Target, a Uma2 family endonuclease from Alphaproteobacteria: MVEDGMFQDVWNRVELLDGRIVEMAPGSDQHGKTSAELIYLIAAGLRAAGLNAAFGVRTDGTVRIGEYSAPEPDVFVVRNFSGRTYAEASDVALLVEVSISTRADDLKIKMPMYARAGVPEAWLVEPEARLVRIFRDPRPDGSWGHESVVTEGVVAPLFSDRVRVDLAELF

Starting binder, a nanobody (VHH): QLQLVESGGGLVQAGGSMRLSCAASRNDGLLLMGWHRQAPGKQRELVAKIMLAFSEYADSVKGRFTISRDNTKNTVYLQMNSLKVEDTAVYYCAAFLNSSNKNYWGQGTQVTVSS

A model of the two together, with the target as the first chain:
Amino acid sequence: MVEDGMFQDVWNRVELLDGRIVEMAPGSDQHGKTSAELIYLIAAGLRAAGLNAAFGVRTDGTVRIGEYSAPEPDVFVVRNFSGRTYAEASDVALLVEVSISTRADDLKIKMPMYARAGVPEAWLVEPEARLVRIFRDPRPDGSWGHESVVTEGVVAPLFSDRVRVDLAELF
Amino acid sequence: QLQLVESGGGLVQAGGSMRLSCAASRNDGLLLMGWHRQAPGKQRELVAKIMLAFSEYADSVKGRFTISRDNTKNTVYLQMNSLKVEDTAVYYCAAFLNSSNKNYWGQGTQVTVSS
Repeated sequence: MVEDGMFQDVWNRVELLDGRIVEMAPGSDQHGKTSAELIYLIAAGLRAAGLNAAFGVRTDGTVRIGEYSAPEPDVFVVRNFSGRTYAEASDVALLVEVSISTRADDLKIKMPMYARAGVPEAWLVEPEARLVRIFRDPRPDGSWGHESVVTEGVVAPLFSDRVRVDLAELF
Repeated sequence: QLQLVESGGGLVQAGGSMRLSCAASRNDGLLLMGWHRQAPGKQRELVAKIMLAFSEYADSVKGRFTISRDNTKNTVYLQMNSLKVEDTAVYYCAAFLNSSNKNYWGQGTQVTVSS
């Protein structure tokens, strides 16, 4: 058995955001619960729509954006790809961040970064407010051409109106 | 399971150069990698780290050491120039894999700089 002093942990979970290494804030129970529900609802929706061969849900994965950014979104959907270690922004059909108070500042950096990268759609899910902010039409300057807020009912991503996330099940 | 294998260590005269290599056993999303060293009687210290094109160095090695990564070979390199006797240490490759939330370490390679 190797002694602990020889093999110590030196790093925690990190993201690279515009050339800066950022340690990820710990998630709350609410963050984890909401993320798990999103994964389930999206994956179930993909299978029910017959899209599970063409699209895949990812968690605990990294999206490479150029040479200086490697964020780890809470949940994202890729069109199936192979032969690469990381998803790139061009592989992403939907990107979802769960917003809690301990991560709000990071998300202010990440949302414009996703727009500049050309991510076609991003959701900001706010469990405390029980709403989903939907961002579409990404612009090179980091703005989104369309933003909307959904507080009840069903949301569906741009890539399929058959992949349905019911806010009553999410929250 | 991620395994890291260092190579390239040995004996070198002060002022010389040496290149260390660290091969990862699989290509599965390693984003943060680097080198640490432990000199006799001292604590292990960070030497350099790399994530994509971003790299960062300990002050004691800036300008003399260069970390790089070959994405096609799952290999990270440490080019050490202008070596000093105080660079003598066991050098360890380290990686953090977000998907496992774990640090991984190589077994270490000895670098000895003689005057």

The site on the target runs from helical Phe7 through a loop bearing Trp11 and Arg13 to strands carrying the hydrophobic Val14, Leu16 and Ile21. Neighboring target loops add Asp60, Arg64, Glu67, Tyr68, Glu72, Thr85 and Tyr86.

All structures and binding outcomes here are computed, not measured. Numbering is sequential along each chain and follows no antibody scheme. Edits are always in the binder, and each design is built on and compared with the reference, the best design so far.

## Design 1: position 28

Asp28 to Glu lengthens a CDR1 side chain that only grazes target Thr85. The Glu28 variant is dropped, as it is predicted to bind worse. It has no reliable pose, so contacts cannot explain the loss.

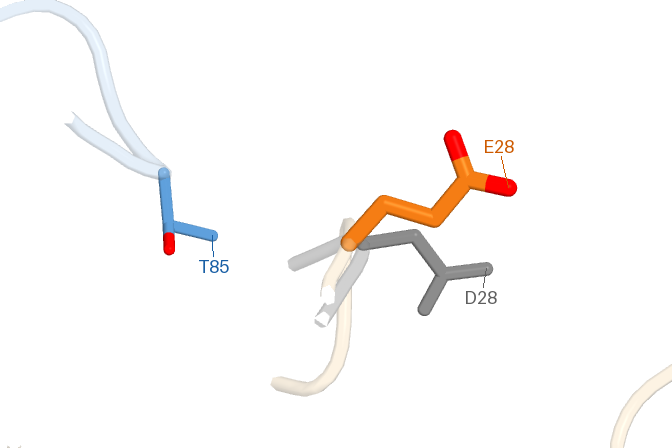
Asp28 to Glu beside target Thr85, with the old side chain gray, the new one orange and target residues blue. Only one of the repeated predictions is pictured each time, with dashes for its possible hydrogen bonds; some don't hold up in repeat predictions, and the text doesn't count them.

## Design 2: positions 29 and 96

Gly29 to Asn comes with Phe96 to Tyr. Gly29 in CDR1 brushes target Tyr86, while Phe96 in CDR3 rests on target Trp11, Asn12 and Arg13. The pair is expected to weaken binding and is not kept. The binder's placement is uncertain, and neither edit can be blamed alone.

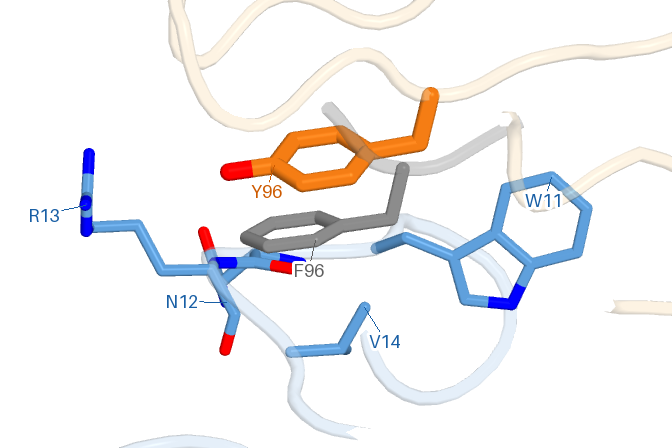
Phe96 to Tyr with target Trp11, Asn12, Arg13 and Val14.

## Design 3: position 101

Asn101 to Glu puts a negative charge on a CDR3 residue in faint contact with target Arg13. The prediction flags it as probably tighter, and it becomes the reference. Glu101 lies against that arginine, so charge attraction is a plausible reason. The pose also shifts: binder Leu32 trades target Trp11 and Val14 for Phe7, and binder His36 leaves target Trp11.

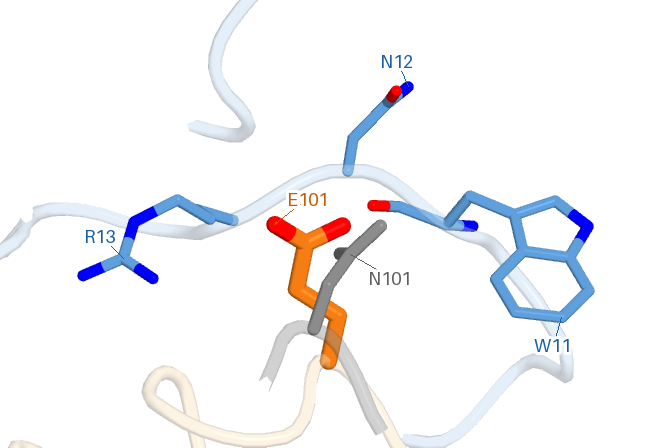
Asn101 to Glu with target Trp11, Asn12 and Arg13.

## Design 4: positions 51 and 101

Met51 to Phe changes a CDR2 residue lying on target Leu16 and Ile21, and Glu101 to Arg reverses the charge against target Arg13. Once both are made, the modelled interaction is undermined, and the reference stays. In a shifted pose, Phe51 adds target Ala70, while binder Asn98 loses a backbone hydrogen bond to target Arg13. Arg101 sits near that arginine with no salt bridge to offset the repulsion, which may contribute.

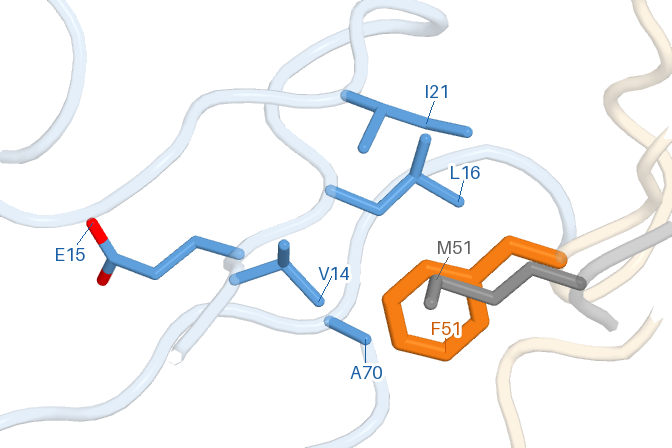
Met51 to Phe among target Val14, Leu16, Ile21 and Ala70.

## Design 5: positions 52, 96 and 99

The edits are Leu52 to Val, Phe96 to Ile and Ser99 to Thr. Leu52 in CDR2 nestles against target Leu16, Arg64 and Glu67, whereas Phe96 and Ser99 only skim the target around Arg13 in this reference. The variant is dropped, with far worse predicted binding. No dependable pose emerges; valine may fit the leucine's space poorly, but its effect is not isolated.

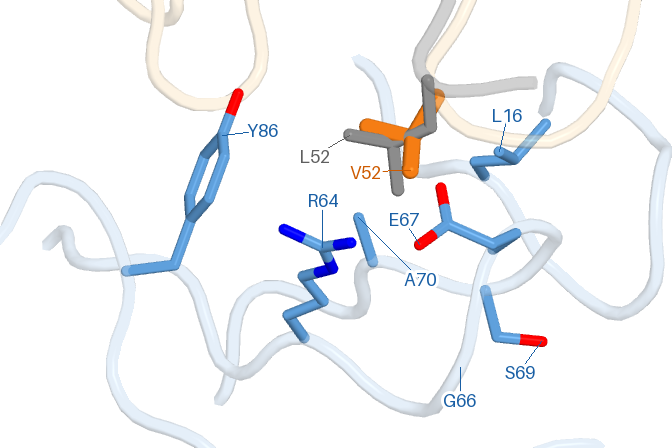
Leu52 to Val, laid onto the earlier design's pose, with target Leu16, Arg64 and Glu67.

## Design 6: position 51

Met51 to Phe, by itself, replaces the flexible side chain on target Leu16 and Ile21 with a rigid ring. It is expected to weaken binding, so the reference stands. The ring seems a liability in this background, though the pose is too uncertain to show why.

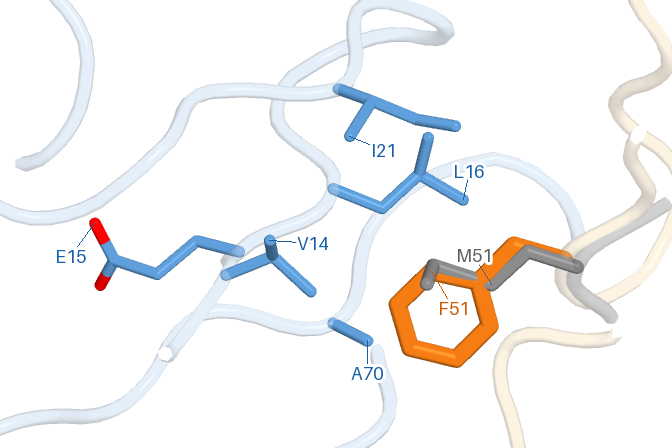
Met51 to Phe near target Val14, Leu16, Ile21 and Ala70.

## Design 7: positions 94, 95 and 103

Ala94 to Leu, Ala95 to Ser and Asn103 to Gln all fall in CDR3. Ala94 sits against target Phe7, which the other two touch lightly. The prediction flags the set as probably indistinguishable from the reference, which stays. Leu94 and Ser95 hold no steady contact, but Gln103 settles on target Phe7 and binder Leu32 regains target Val14, so gains and losses may cancel.

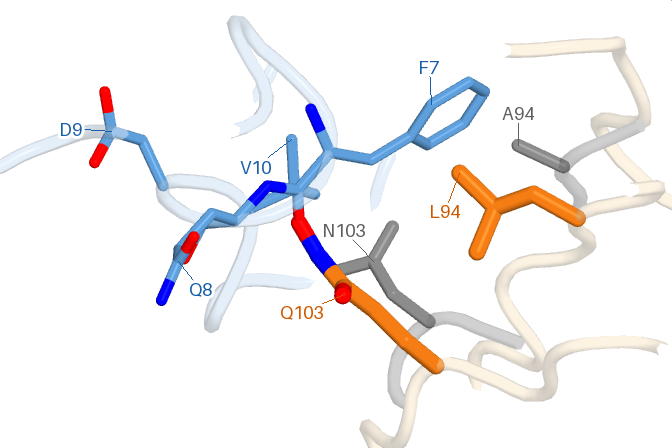
Asn103 to Gln and Ala94 to Leu with target Phe7, Gln8, Asp9 and Val10.

## Design 8: positions 27, 52 and 54

Asn27 to Gly accompanies Leu52 to Phe and Phe54 to Trp. Asn27 grazes target Thr85, Leu52 meets target Leu16, Arg64 and Glu67, and Phe54 covers target Leu16 and Ile21. Once these edits are made, the predicted interaction is severely undermined, and none is kept. Two enlarged side chains could crowd CDR2, but there is no trustworthy pose to confirm it.

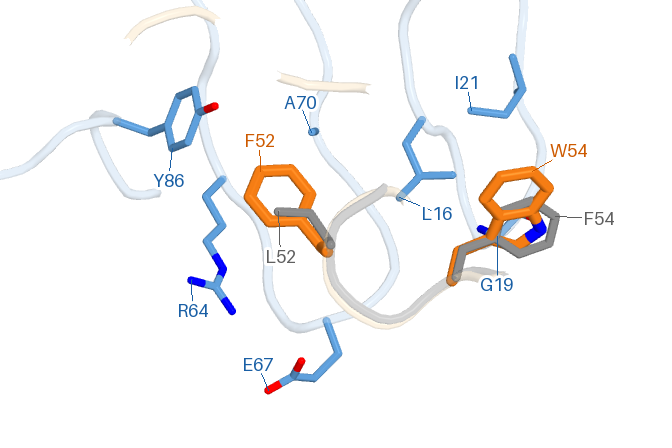
Leu52 to Phe and Phe54 to Trp with target Leu16, Ile21, Arg64 and Glu67.

## Design 9: positions 29, 51 and 54

This design combines Gly29 to Asn, Met51 to Phe and Phe54 to Val. Gly29 brushes target Thr85 and Tyr86, while Met51 and Phe54 share target Leu16 and Ile21. The variant is a keeper, predicted to bind better, and all three edits enter the reference.

Both CDR2 residues keep their partners as the pose shifts, with Phe51 adding target Val14 and Ala70, and Val54 adding target Gly19 and Tyr68. Asn29 stays peripheral. Binder Leu32 moves to target Val14, binder Glu56 reaches target Ile21, and binder Glu101 forms a salt bridge with target Arg13. Since Phe51 alone is unfavorable, the smaller Val54 may make room for its ring on the shared hydrophobic patch.

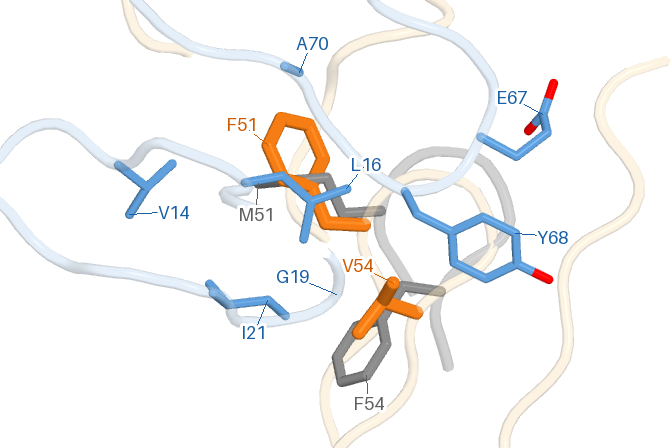
Phe54 to Val and Met51 to Phe with target Val14, Leu16, Gly19, Ile21, Tyr68 and Ala70.

## Design 10: positions 53, 56 and 101

The edits are Ala53 to Asn, Glu56 to Tyr and Glu101 to Lys. Ala53 rests on target Glu67 and Tyr68, sharing a backbone hydrogen bond with the former. Glu56 hydrogen-bonds to the backbone of target Ile21, and Glu101 pairs with target Arg13. The set is expected to weaken binding greatly and is discarded.

In a shifted pose, Asn53 keeps the backbone bond but loses target Tyr68, and Tyr56 has no lasting contact. Lys101 forms a salt bridge with target Glu72 but sits near the positive target Arg13. Several costs may add up.

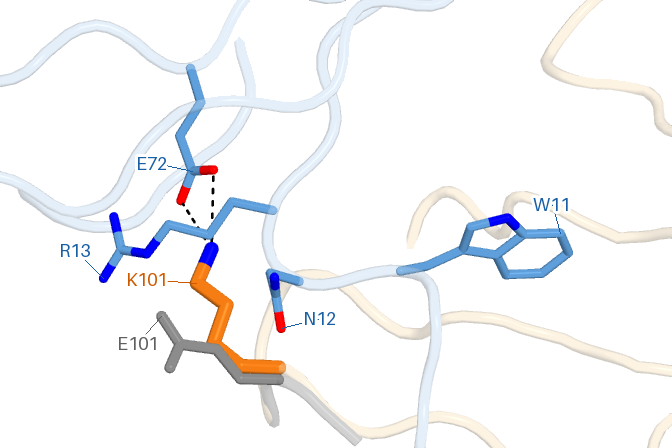
Glu101 to Lys with target Trp11, Asn12, Arg13 and Glu72.

## Design 11: positions 29, 32 and 101

Asn29 to Phe joins Leu32 to Gly and Glu101 to Asp. Asn29 skims target Tyr86, Leu32 leans on target Val14, and Glu101 bridges to target Arg13. The prediction flags these edits as probably looser than the reference, which stays. Phe29 gains target Thr85, but Gly32 has no side chain to pack with, and the shorter Asp101 loses the salt bridge. Those losses likely outweigh the gain.

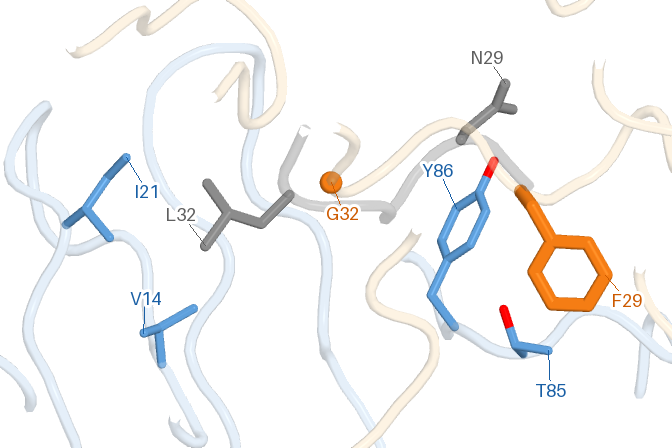
Leu32 to Gly and Asn29 to Phe with target Val14, Ile21, Thr85 and Tyr86.

## Design 12: positions 51, 53 and 56

Phe51 to Tyr, Ala53 to Glu and Glu56 to Ile all alter CDR2. Phe51 covers target Val14, Leu16, Ile21 and Ala70, Ala53 meets target Glu67 and Tyr68, and Glu56 bonds to target Ile21. Once they are made, the computed interaction is undermined, and the reference holds. Tyr51 keeps the same partners. Glu53 brings a negative charge close to target Glu67, and Ile56 loses the hydrogen bond, either of which could be costly.

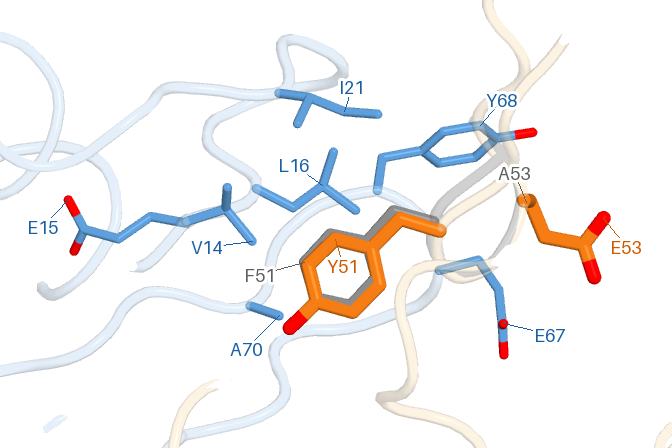
Phe51 to Tyr and Ala53 to Glu with target Val14, Leu16, Ile21, Glu67 and Tyr68.

## Design 13: position 56

Glu56 to Ile, now alone, replaces the side chain that lies on target Ile21 and bonds to its backbone. The Ile56 variant is dropped for worse predicted binding. It only grazes that residue, and binder Lys49 loses contact with it too. An isoleucine side chain cannot accept a hydrogen bond, which probably explains part of the loss.

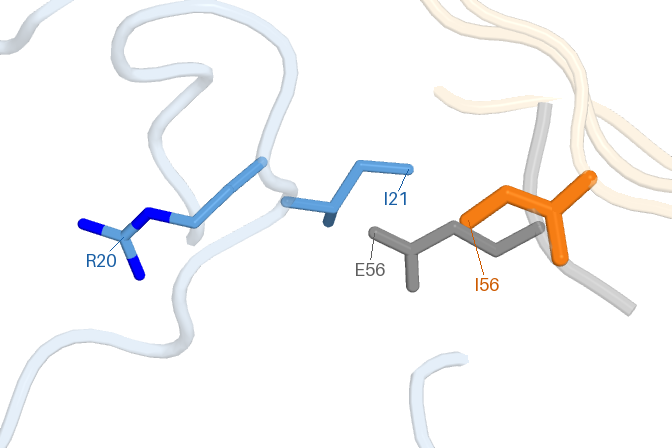
Glu56 to Ile beside target Arg20 and Ile21.

## Design 14: positions 53 and 98

Ala53 to Asp comes with Asn98 to Ser. Ala53 adjoins target Glu67 and Tyr68, while Asn98 in CDR3 lies on target Arg13 and hydrogen-bonds to target Glu72 and the Val14 backbone. The pair is expected to weaken binding sharply and is not kept. Without a reliable pose, reasons are tentative: Asp53 may repel target Glu67, and Ser98 may be too short for asparagine's bonds.

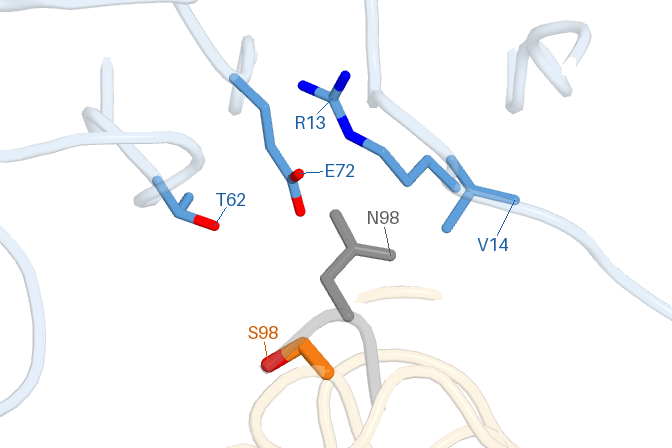
Asn98 to Ser with target Arg13, Val14, Thr62 and Glu72.

## Design 15: positions 56, 96 and 101

The edits are Glu56 to Asp, Phe96 to Tyr and Glu101 to Asn. Glu56 bonds to target Ile21, Phe96 rests on target Trp11, Asn12 and Arg13, and Glu101 pairs with that arginine. The prediction flags the set as probably no different from the reference, which stays. Asp56 loses steady contact, Asn101 gives up the salt bridge, and Tyr96 lies on target Asn12 and Val14. Tyrosine may compensate, but the contacts do not clearly explain the tie.

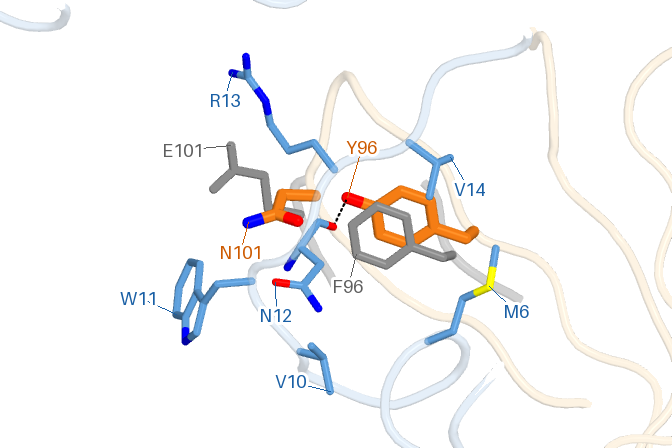
Phe96 to Tyr and Glu101 to Asn with target Trp11, Asn12, Arg13 and Val14.

## Design 16: positions 96 and 101

Phe96 to Tyr adds a hydroxyl to the ring on target Trp11, Asn12 and Arg13, and Glu101 to Arg replaces that arginine's salt-bridge partner. Once both are made, the predicted interaction is strengthened, and this design becomes the reference.

Tyr96 keeps the ring's contacts, adds target Val14 and hydrogen-bonds to the backbone of target Arg13. Arg101 is near the same arginine, as in design 4, but now forms salt bridges with target Asp60 and Glu72. Together these gains plausibly outweigh the repulsion and binder Asn98's lost contacts with target Arg13 and Glu72.

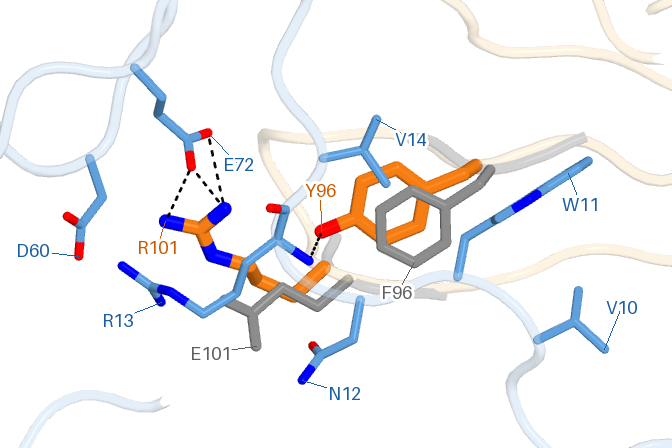
Phe96 to Tyr and Glu101 to Arg with target Trp11, Arg13, Val14, Asp60 and Glu72.

## Design 17: positions 94 and 101

Ala94 to Gly removes a methyl group from against target Trp11, and Arg101 to Glu reverses the charge facing target Asp60 and Glu72. The variant is predicted to bind worse and is dropped. Gly94 scarcely reaches the tryptophan, Glu101 pairs with target Arg13 in place of the acids, and binder Tyr96 loses target Val14. Binder Asn98 recovers hydrogen bonds, apparently not enough to compensate, and either edit may be responsible.

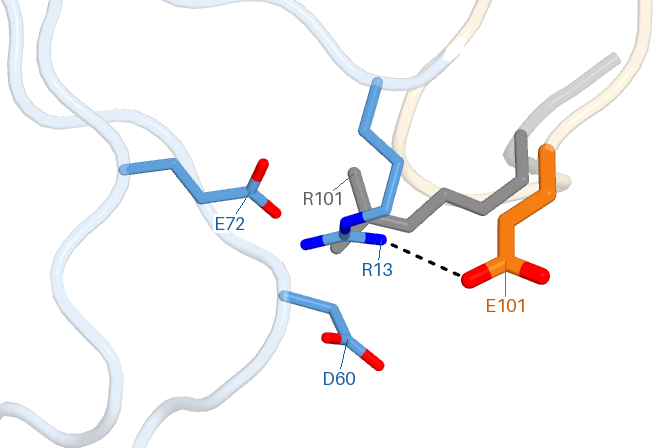
Arg101 to Glu with target Arg13, Asp60 and Glu72.

## The overall best

Design 16 is the best overall: QLQLVESGGGLVQAGGSMRLSCAASRNDNLLLMGWHRQAPGKQRELVAKIFLAVSEYADSVKGRFTISRDNTKNTVYLQMNSLKVEDTAVYYCAAYLNSSRKNYWGQGTQVTVSS

Relative to the start, it carries Gly29 to Asn, Met51 to Phe, Phe54 to Val, Phe96 to Tyr and Asn101 to Arg. It is predicted to bind far better than the start, with moderate confidence in the modelled interface.

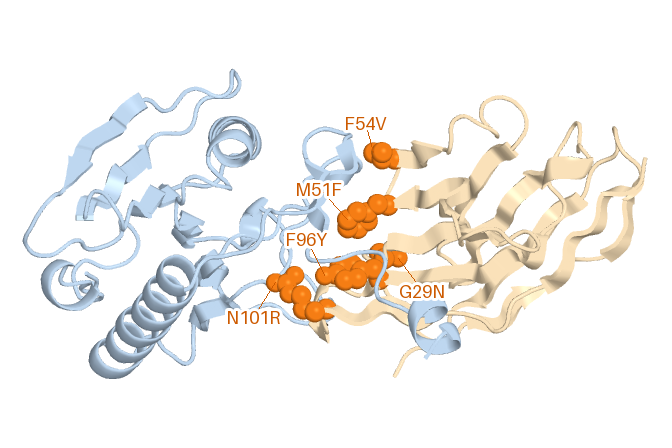
The whole final complex, with the target pale blue, the binder pale orange and side chains that differ from the start as orange spheres.

## What this target wants

On the target's hydrophobic Val14, Leu16 and Ile21, the predictions favor nonpolar side chains of matched size: binder Phe51 together with a small Val54, flanked by Leu32 and Leu52. They also favor a small, neutral Ala53 in the binder against target Glu67, and binder Glu56 to reach the backbone of target Ile21.

In CDR3, they favor Tyr96, which both packs and hydrogen-bonds, combined with Arg101 reaching target Asp60 and Glu72. Binder Glu101 facing target Arg13 is an alternative that improves on asparagine. Binder Ala94 and Asn103 sit on target Trp11, binder Asn98 bonds to target Val14, and the unedited framework residues His36, Arg44 and Trp105 cover target Trp11 and Phe7.

The predictions disfavor, in the binder, Phe51 with a bulky residue still at 54, and isoleucine at 56. On the weaker evidence of combined edits, they also argue against acids at 53, resizing Leu52, shortening Asn98, glycine at 32 or 94, and a positive residue at 101 that does not engage both target acids.